# Reading a nanobody interface with the acetyltransferase YdaF

The target, ribosomal N-acetyltransferase YdaF from Betaproteobacteria: MNPILLDFPDEITTKRLIIRCPRSGDGLAMHEAKTESIQQLRQFPASLPWAMHEPTADDAEIFCRQSHADFMSRSNLNMLVFLKETGQFVGASGLHRIDWEIPKFEIGYWCRTSLHGHGLITEAVSALSQFAFEHLKAKRLEIIADDLNTASWRVAEKAGFELEGILKNERSDPDGTLRNTRIYARTA

The starting binder, a 122-residue nanobody: DVQLVESGGGLVQPGGSLRLSCAASGFIRRIYAMGWFRQAPGKEREFIGAIDVLFDKTFYAVSVKGRFTISRDNSKNTLYLQMNSLRPEDTAVYYCAAEEGFPFQGFRFDYWGQGTLVTVSS

Modelled complex:
């Protein structure tokens, strides 16, 4: 079936979170969160190259509008994460590198620095995983993380992903430093 | 899927210039980044530089900064590498690469060209 014909929600609600497709106007909240978090996001530049440039509000709004179009076309399912009670922007998570024939998805995520340590991204990743298995009939979900990014790959482990391997010298920072990459997966 | 074809390689004298091209075709609207890598005989593949497709922002490896320039022609889906002040150490097979999806988890190039040889020698 052509995936543009698939009917599935563009919003997921959890105990504490709303996870939804980006919309016009979301750029400001995203920009504020990226600005707050940019130092930490730059710790692993081979994994997050977009963080190497100075964030601007226009770039964040462009990302949100492009991501909305990508969601509707089923080419990428990027989503934004908000606190349900207050509406505060938490971060982003989504399904990308999609192979609809299997189907297989990668899950990516980041959390604004001031909201670290509360299990919010683990909650979002768990909900996205269930959404992918139930609504998208996923056979395989992947999380790919820099081996040194303990916070990122612990999210994968807490969300029930199993380590399948550590690929040595798999990525390079722009300065030439080689990085190891962890491959986590859940299968159905 | 996405197909990448490099061209423009060849023999050049030290101090010379070359411009490499990489034509992208196929399902290219999923591409968020494109980049250049090189591999000299017996060495690991080396990152040269990349461009963010959405914002046209570039970044470069220290070894080539100031000598190499990456640009893109959106209308032709073509990536360029302008190489100036070439040195014998720049001799390598140069590869074009593309990354699909916005990389929350990975600046990971998913598609690769077959490469084009650049030889810098007297």
């Amino acid at each position: 079936m052509n995936p543009i014909l698939l009917d599935f929600p563009d919003e997921i609600t959890t105990k504490r979170l709303i996870i939804r497709c980006p919309r016009s106007g979301d750029g400001l909240a995203m920009h504020e969160a990226k600005t707050e978090s940019i130092q930490q996001l730059r710790q692993f530049p081979a994994s997050l190259p977009w963080a190497m440039h100075e964030p601007t509000a226009d770039d964040a709004e462009i990302f949100c509008r492009q991501s909305h179009a990508d969601f509707m076309s089923r080419s990428n399912l990027n989503m934004l994460v908000f606190l349900k009670e207050t509406g505060q922007f938490v971060g982003a998570s989504g399904l990308h590198r999609i192979d609809w024939e299997i189907p297989k998805f990668e899950i990516g995520y980041w959390c604004r620095t001031s909201l670290h340590g509360h299990g919010l991204i683990t909650e979002a990743v768990s909900a996205l995983s269930q959404f992918a298995f139930e609504h998208l009939k996923a056979k395989r979900l992947e999380i790919i993380a820099d081996d040194l990014n303990t916070a990122s790959w612990r999210v994968a482990e807490k969300a029930g992903f199993e380590l399948e391997g550590i690929l040595k010298n798999e990525r390079s920072d722009p300065d030439g430093t080689l990085r190891n990459t962890r491959i986590y997966a859940r299968t159905a | 899927d996405v197909q990448l074809v490099e061209s423009g390689g060849g023999l050049v004298q030290p101090g010379g210039s070359l411009r490499l091209s990489c034509a992208a075709s196929g399902f290219i609207r999923r591409i968020y980044a494109m980049g250049w890598f090189r591999q000299a005989p017996g060495k690991e593949r080396e990152f040269i530089g990349a461009i963010d497709v959405l914002f046209d922002k570039t970044f470069y490896a220290v070894s080539v900064k100031g000598r190499f320039t990456i640009s893109r022609d959106n209308s032709k889906n073509t990536l360029y590498l302008q190489m100036n002040s070439l040195r014998p150490e720049d001799t390598a097979v140069y590869y074009c690469a593309a990354e699909e999806g916005f990389p929350f988890q990975g600046f990971r190039f998913d598609y690769w060209g077959q490469g084009t040889l650049v030889t810098v020698s007297s």

The site on YdaF includes nonpolar residues such as Pro49, Trp50, Ile62, Phe63, Trp110 and Ile144, the acidic Asp59 and Glu106, and the basic Arg97 and Arg171. The nanobody meets it mainly through three loops, CDR1, CDR2 and CDR3. Both chains are numbered sequentially, without an antibody numbering scheme.

All structures and binding effects here are computed predictions, not measurements. Each variant mutates the working design, the best binder so far, and is compared with it.

## CDR3 and its neighbouring loops

Problem: How does binding shift, if at all, with L54I/R108W?

Solution: Predicted binding shifts sharply downward. In the starting binder, Leu54 of CDR2 rests against target Ile62 and Gln66. Arg108 of CDR3 forms a salt bridge with target Glu106 and lies against Arg97, Ile144 and Arg171, despite the like charges. Tryptophan cannot keep that bridge, a plausible cost, but the variant has no reliable modelled position and neither mutation is isolated.

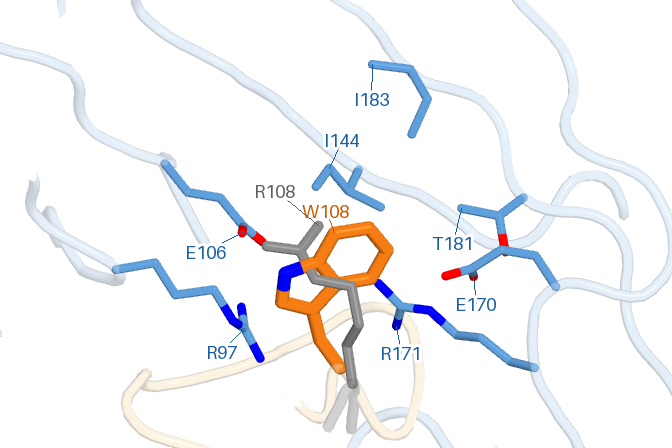
R108W near target Arg97, Glu106 and Arg171, with the old side chain gray, the new one orange and target residues blue. Only one of the repeated predictions is pictured each time, with dashes for its possible hydrogen bonds; the text follows the consensus of the predictions, so the two can differ.

Problem: What effect does Y32H/K57T have on affinity?

Solution: Predicted affinity decreases. Binder Tyr32 in CDR1 hydrogen-bonds to target Asp70, while binder Lys57 in CDR2 touches target His53 and pairs with Asp59. Short, neutral threonine cannot replace that salt bridge, which may contribute, although the new contacts are uncertain.

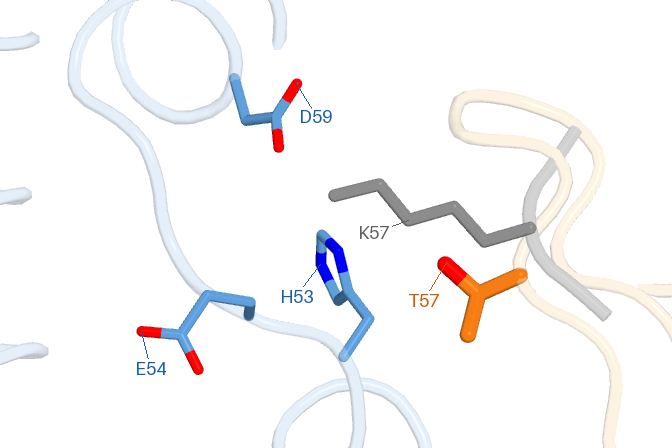
K57T beside target His53, Glu54 and Asp59.

Problem: Is F59Q/F102V an upgrade?

Solution: No, it is predicted to be more of a sidegrade, and is not kept. Binder Phe59 in CDR2 sits against target Pro49 and Pro174, which glutamine only grazes. In CDR3, Phe102 contacts target Trp50 and Phe63, whereas valine meets His96 and Arg97. The new packing may offset the losses.

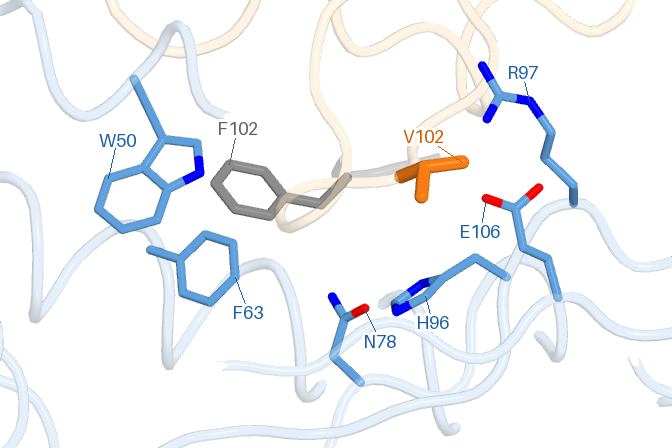
F102V among target Trp50, Phe63, His96 and Arg97.

Problem: Does E100D/R108L reduce affinity for the target?

Solution: Yes, it reduces the computed affinity. Binder Glu100 in CDR3 only brushes target Arg97 and Ile98, so it has little contact to lose. Leucine at 108 cannot pair with target Glu106, making it the likelier cause, though no dependable structure confirms this.

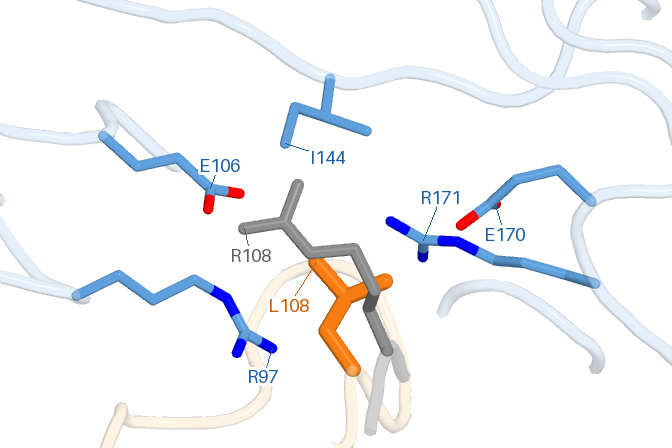
R108L near target Arg97, Glu106 and Ile144.

Problem: Is Y32H/R108D favourable or unfavourable for binding?

Solution: It is predicted to be strongly unfavourable. The binder gives up the tyrosine that bonds to target Asp70, and an acid replaces the arginine paired with target Glu106. Repulsion from Glu106 is a reasonable inference, but the variant cannot be placed with confidence.

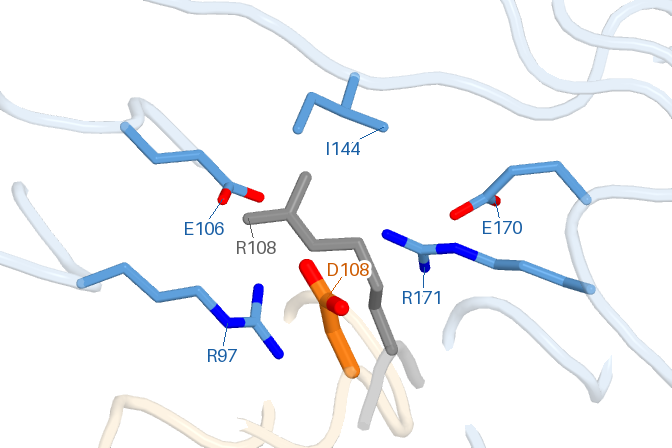
R108D near target Arg97, Glu106 and Arg171.

Problem: Which way, if either, does P103V/G106A move binding?

Solution: Modelled binding moves downward. Both original CDR3 residues make backbone hydrogen bonds, Pro103 to target Trp50, which it also lies against, and Gly106 to the backbone of target Ser47. Proline restricts a backbone and glycine permits unusual turns, so replacing them may reshape the loop. The resulting geometry is unresolved.

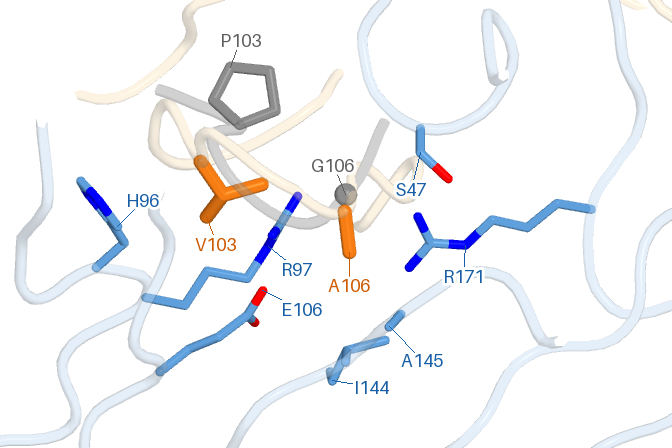
P103V/G106A with target Ser47, His96, Arg97 and Ile144.

Problem: How does K57N/F59N affect affinity?

Solution: Affinity is expected to decrease. CDR2 loses the lysine that pairs with target Asp59 and the ring that covers target Pro49 and Pro174. Asparagine offers neither charge nor a broad nonpolar face, which could explain the drop, though its own contacts cannot be assigned.

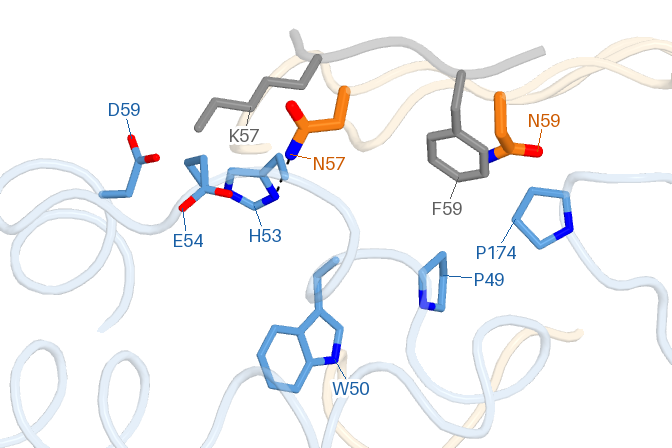
K57N/F59N near target Pro49, His53, Asp59 and Pro174.

Problem: Would G106I/R108S be an upgrade?

Solution: No, it is a large predicted downgrade. Branched isoleucine may disturb the backbone bond to target Ser47, and serine lacks the charge and reach that arginine brings to target Glu106. Without a trustworthy model of the complex, both remain possibilities.

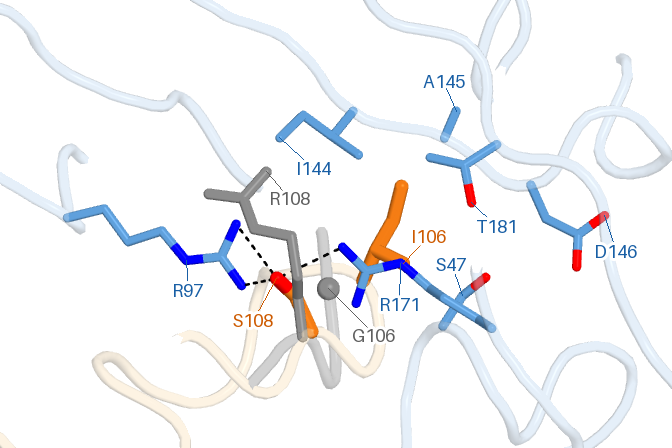
G106I/R108S with target Ser47, Arg97, Ile144 and Arg171.

## CDR1 and the target's helical flank

Problem: Does R29H/R30L lower affinity?

Solution: No, predicted affinity stays about the same. Binder Arg29 skims target Ser73, while its histidine replacement contacts Ser75. Binder position 30 trades a hydrogen bond to the backbone of target Ile98 for packing against Gln66. Elsewhere, binder Tyr32 gains packing and Asp110 loses its salt bridge to target Arg97. These changes seem to cancel, and the starting binder remains the working design.

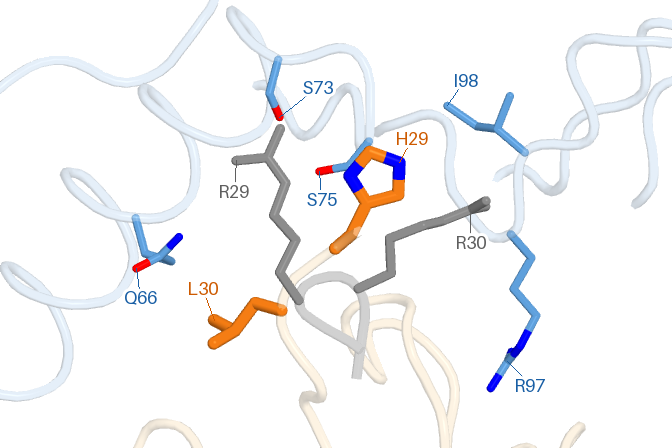
R29H/R30L near target Gln66, Ser73, Ser75 and Ile98.

Problem: Is R29S/F55L favourable or unfavourable?

Solution: It is favourable in the prediction, and both mutations enter the working design. Binder Ser29 has no lasting contact, where arginine had hardly any. Leu55 in CDR2 touches target Asp59 and Ile62 just as phenylalanine did. Farther away, binder Phe104 gains target Met30 and Trp50 and loses Gly108. The contacts at the mutated positions do not explain the gain.

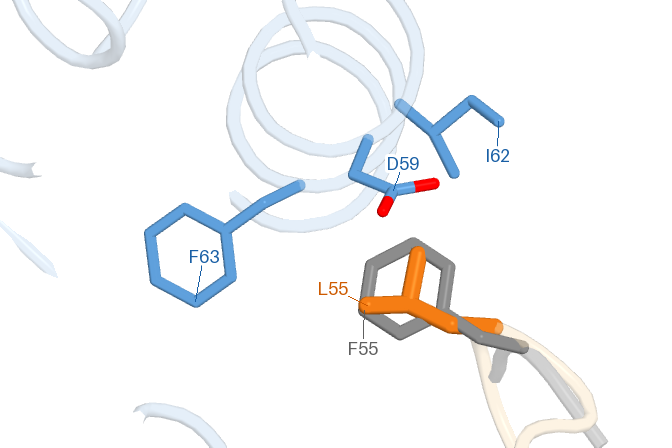
F55L beside target Asp59, Ile62 and Phe63.

Problem: Does binding shift with Y32E/Q105N, and in which direction?

Solution: Computed binding shifts downward. Binder Tyr32 hydrogen-bonds to target Asp70 and Asn76, whereas glutamate puts a like charge beside Asp70. In CDR3, shortening Gln105 to asparagine loses a backbone hydrogen bond to target Arg171 and leaves faint contact with Leu48 and Ile144. Either change could be responsible.

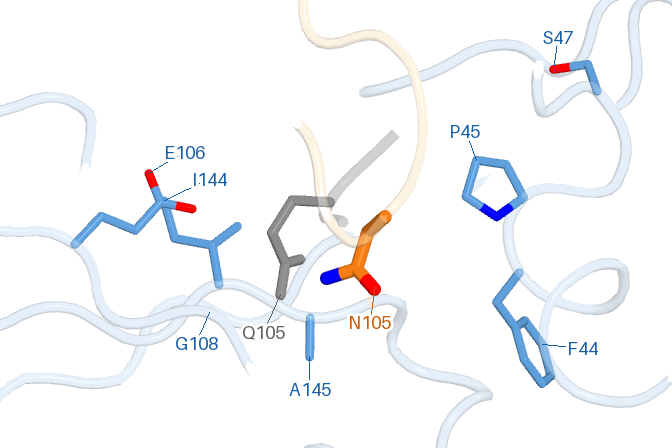
Q105N near target Ser47, Glu106 and Ile144.

## The middle of CDR3

Problem: What does G101S/P103S do to affinity?

Solution: Predicted affinity increases greatly, and both serines are carried forward. Binder Ser101 settles against target Arg97, which glycine scarcely reached. Binder Pro103 contacted target Trp50 and Phe63, but Ser103 lies against target Arg97 and hydrogen-bonds to Glu106. Binder Arg30 also gains a salt bridge to target Asp70. The changed partners suggest that the loop reseats itself, though neither serine can be credited alone.

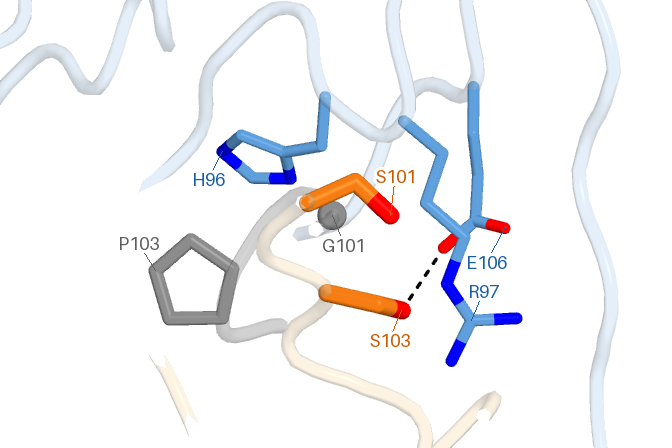
G101S/P103S near target His96, Arg97 and Glu106, with the old binder laid onto the new pose.

Problem: Does S103G/R108Y count as an upgrade?

Solution: No, it is modelled as a severe downgrade. Target Glu106 loses both its hydrogen bond from binder Ser103 and its salt bridge with binder Arg108. Glycine makes only glancing contacts, and tyrosine still leans on target Arg97, so that packing seems insufficient to make up for the polar bonds.

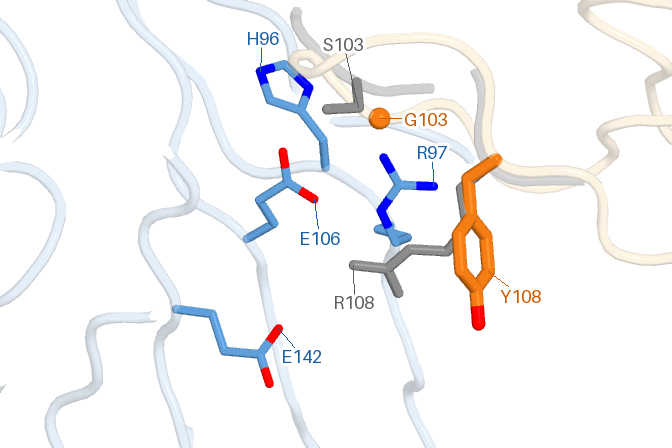
S103G/R108Y near target His96, Arg97 and Glu106.

Problem: Does F102T/G106F weaken binding?

Solution: Yes, it weakens predicted binding greatly. Binder Phe102 now nestles among target Phe63, Asn76, Asn78 and His96, where threonine offers only a backbone hydrogen bond to His96. Binder Phe106 keeps the backbone bond to target Ser47 and adds packing against Ser47, Ile144, Ala145 and Arg171. Those additions do not rescue the variant, perhaps because the lost ring matters more or the new one strains the loop.

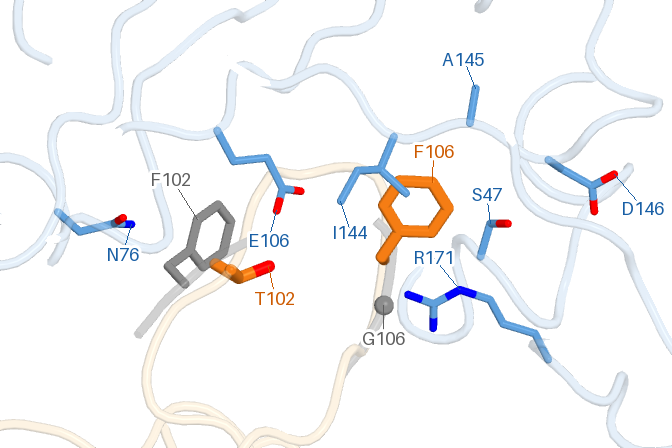
F102T/G106F with target Ser47, Asn76, Ile144 and Arg171.

Problem: Is L55N/F102H favourable or unfavourable for binding?

Solution: It is computed to be highly unfavourable. Binder Leu55 packs against target Asp59 and Ile62, while asparagine just reaches Asp59. Binder His102 contacts target Trp50 and Phe63 but lacks phenylalanine's packing against Asn76, Asn78 and His96. Greater polarity at either position may be costly, as may the loss of binder Arg30's salt bridge.

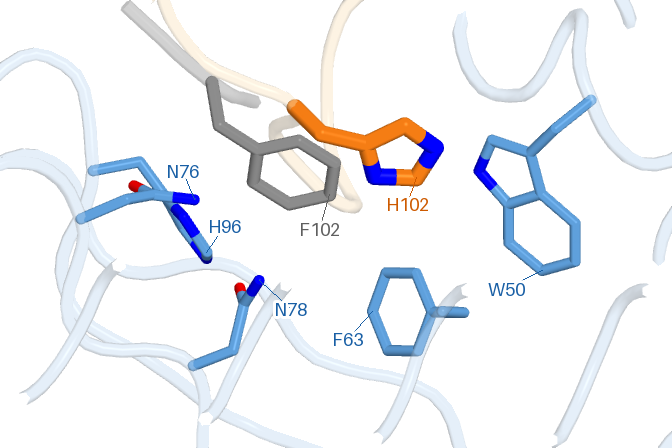
F102H among target Trp50, Phe63, Asn76 and His96.

## CDR1 and CDR3 together

Problem: How, if at all, does R30G/Q105S shift binding?

Solution: The predicted shift is downward. Glycine gives up binder Arg30's contacts with target Gln66 and Asp70. Binder Ser105 preserves glutamine's packing against target Ile144 and its backbone bond to Arg171, while binder Phe102 loses some packing and gains backbone bonds. These contacts do not single out a cause.

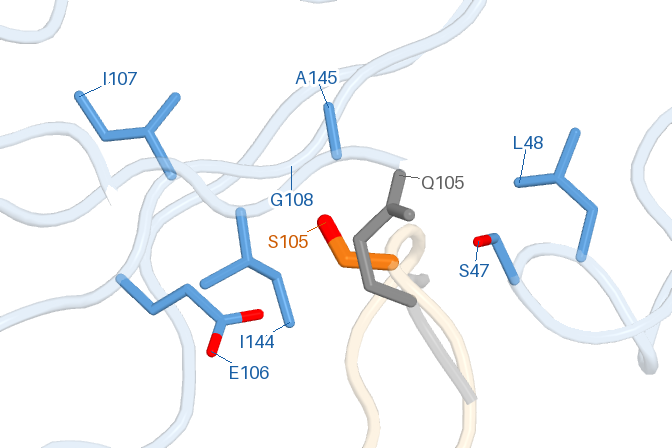
Q105S near target Ser47, Leu48 and Ile144.

Problem: What is the effect of R30S/F104Y on affinity?

Solution: Predicted affinity increases, and both mutations are kept. Binder Phe104 occupies a pocket lined by target Trp50, Ala92, His96, Gly108 and Trp110. Tyrosine retains these contacts, lets go of target Phe63 and Ser93, and adds packing and a hydrogen bond with Asn78. That bond plausibly helps, though the mutation is not tested alone. Binder Ser30 makes no stable contact, so the salt bridge to target Asp70 appears dispensable here, and its loss may not explain the previous result either.

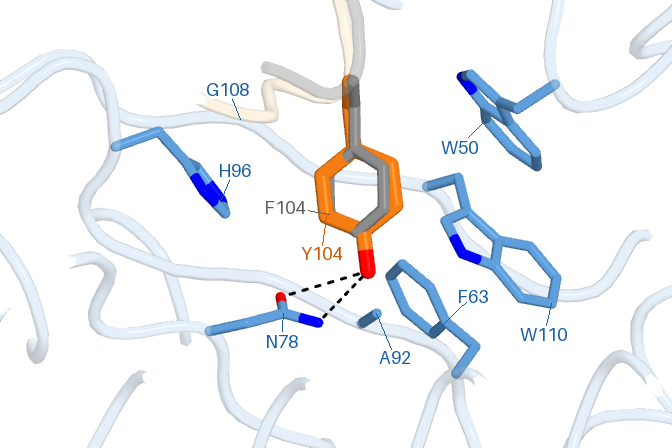
F104Y among target Trp50, Asn78, His96 and Trp110.

## The whole interface

The best design carries R29S/R30S/F55L/G101S/P103S/F104Y. It is predicted to bind far better than the starting nanobody, with a confidently modelled interface.

Its sequence: DVQLVESGGGLVQPGGSLRLSCAASGFISSIYAMGWFRQAPGKEREFIGAIDVLLDKTFYAVSVKGRFTISRDNSKNTLYLQMNSLRPEDTAVYYCAAEESFSYQGFRFDYWGQGTLVTVSS

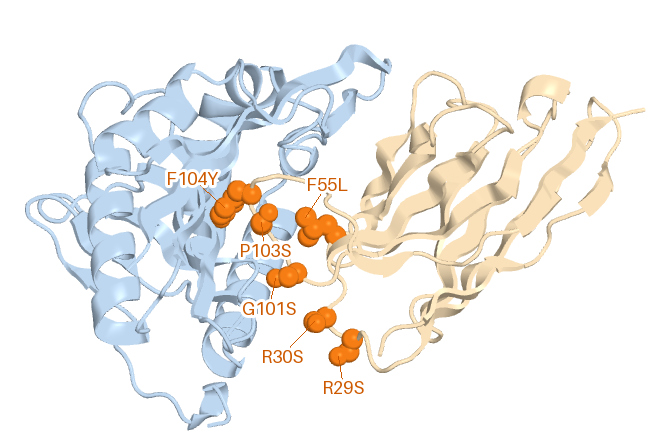
The final complex, with the target pale blue, the binder pale orange and side chains that differ from the start as orange spheres.

The predictions favour an interface carried by CDR3. They support an aromatic residue at binder position 104, with tyrosine able to bond to target Asn78, and small polar serines at 101 and 103 as a pair. Once those serines are present, they favour keeping binder Phe102 against target Phe63 and His96, although valine is tolerated in the starting loop. Binder Arg108 supplies a positive partner for target Glu106, while binder Glu99 and Asp110 supply negative ones for target Arg97.

In CDR2, the favoured design has leucines at 54 and 55 against target Ile62, a lysine at 57 for target Asp59, and a ring at 59 over target Pro49. CDR1 positions 29 and 30 can do without their arginines.

The predictions argue most consistently against replacing binder Arg108, since aromatic, aliphatic, polar and acidic substitutes all appear in poorer variants. They also discourage enlarging Gly106, shortening Gln105, replacing Tyr32, removing the charge of Lys57, and placing polar residues at binder positions 55 and 102. Every variant pairs two mutations, so each of these preferences is an inference.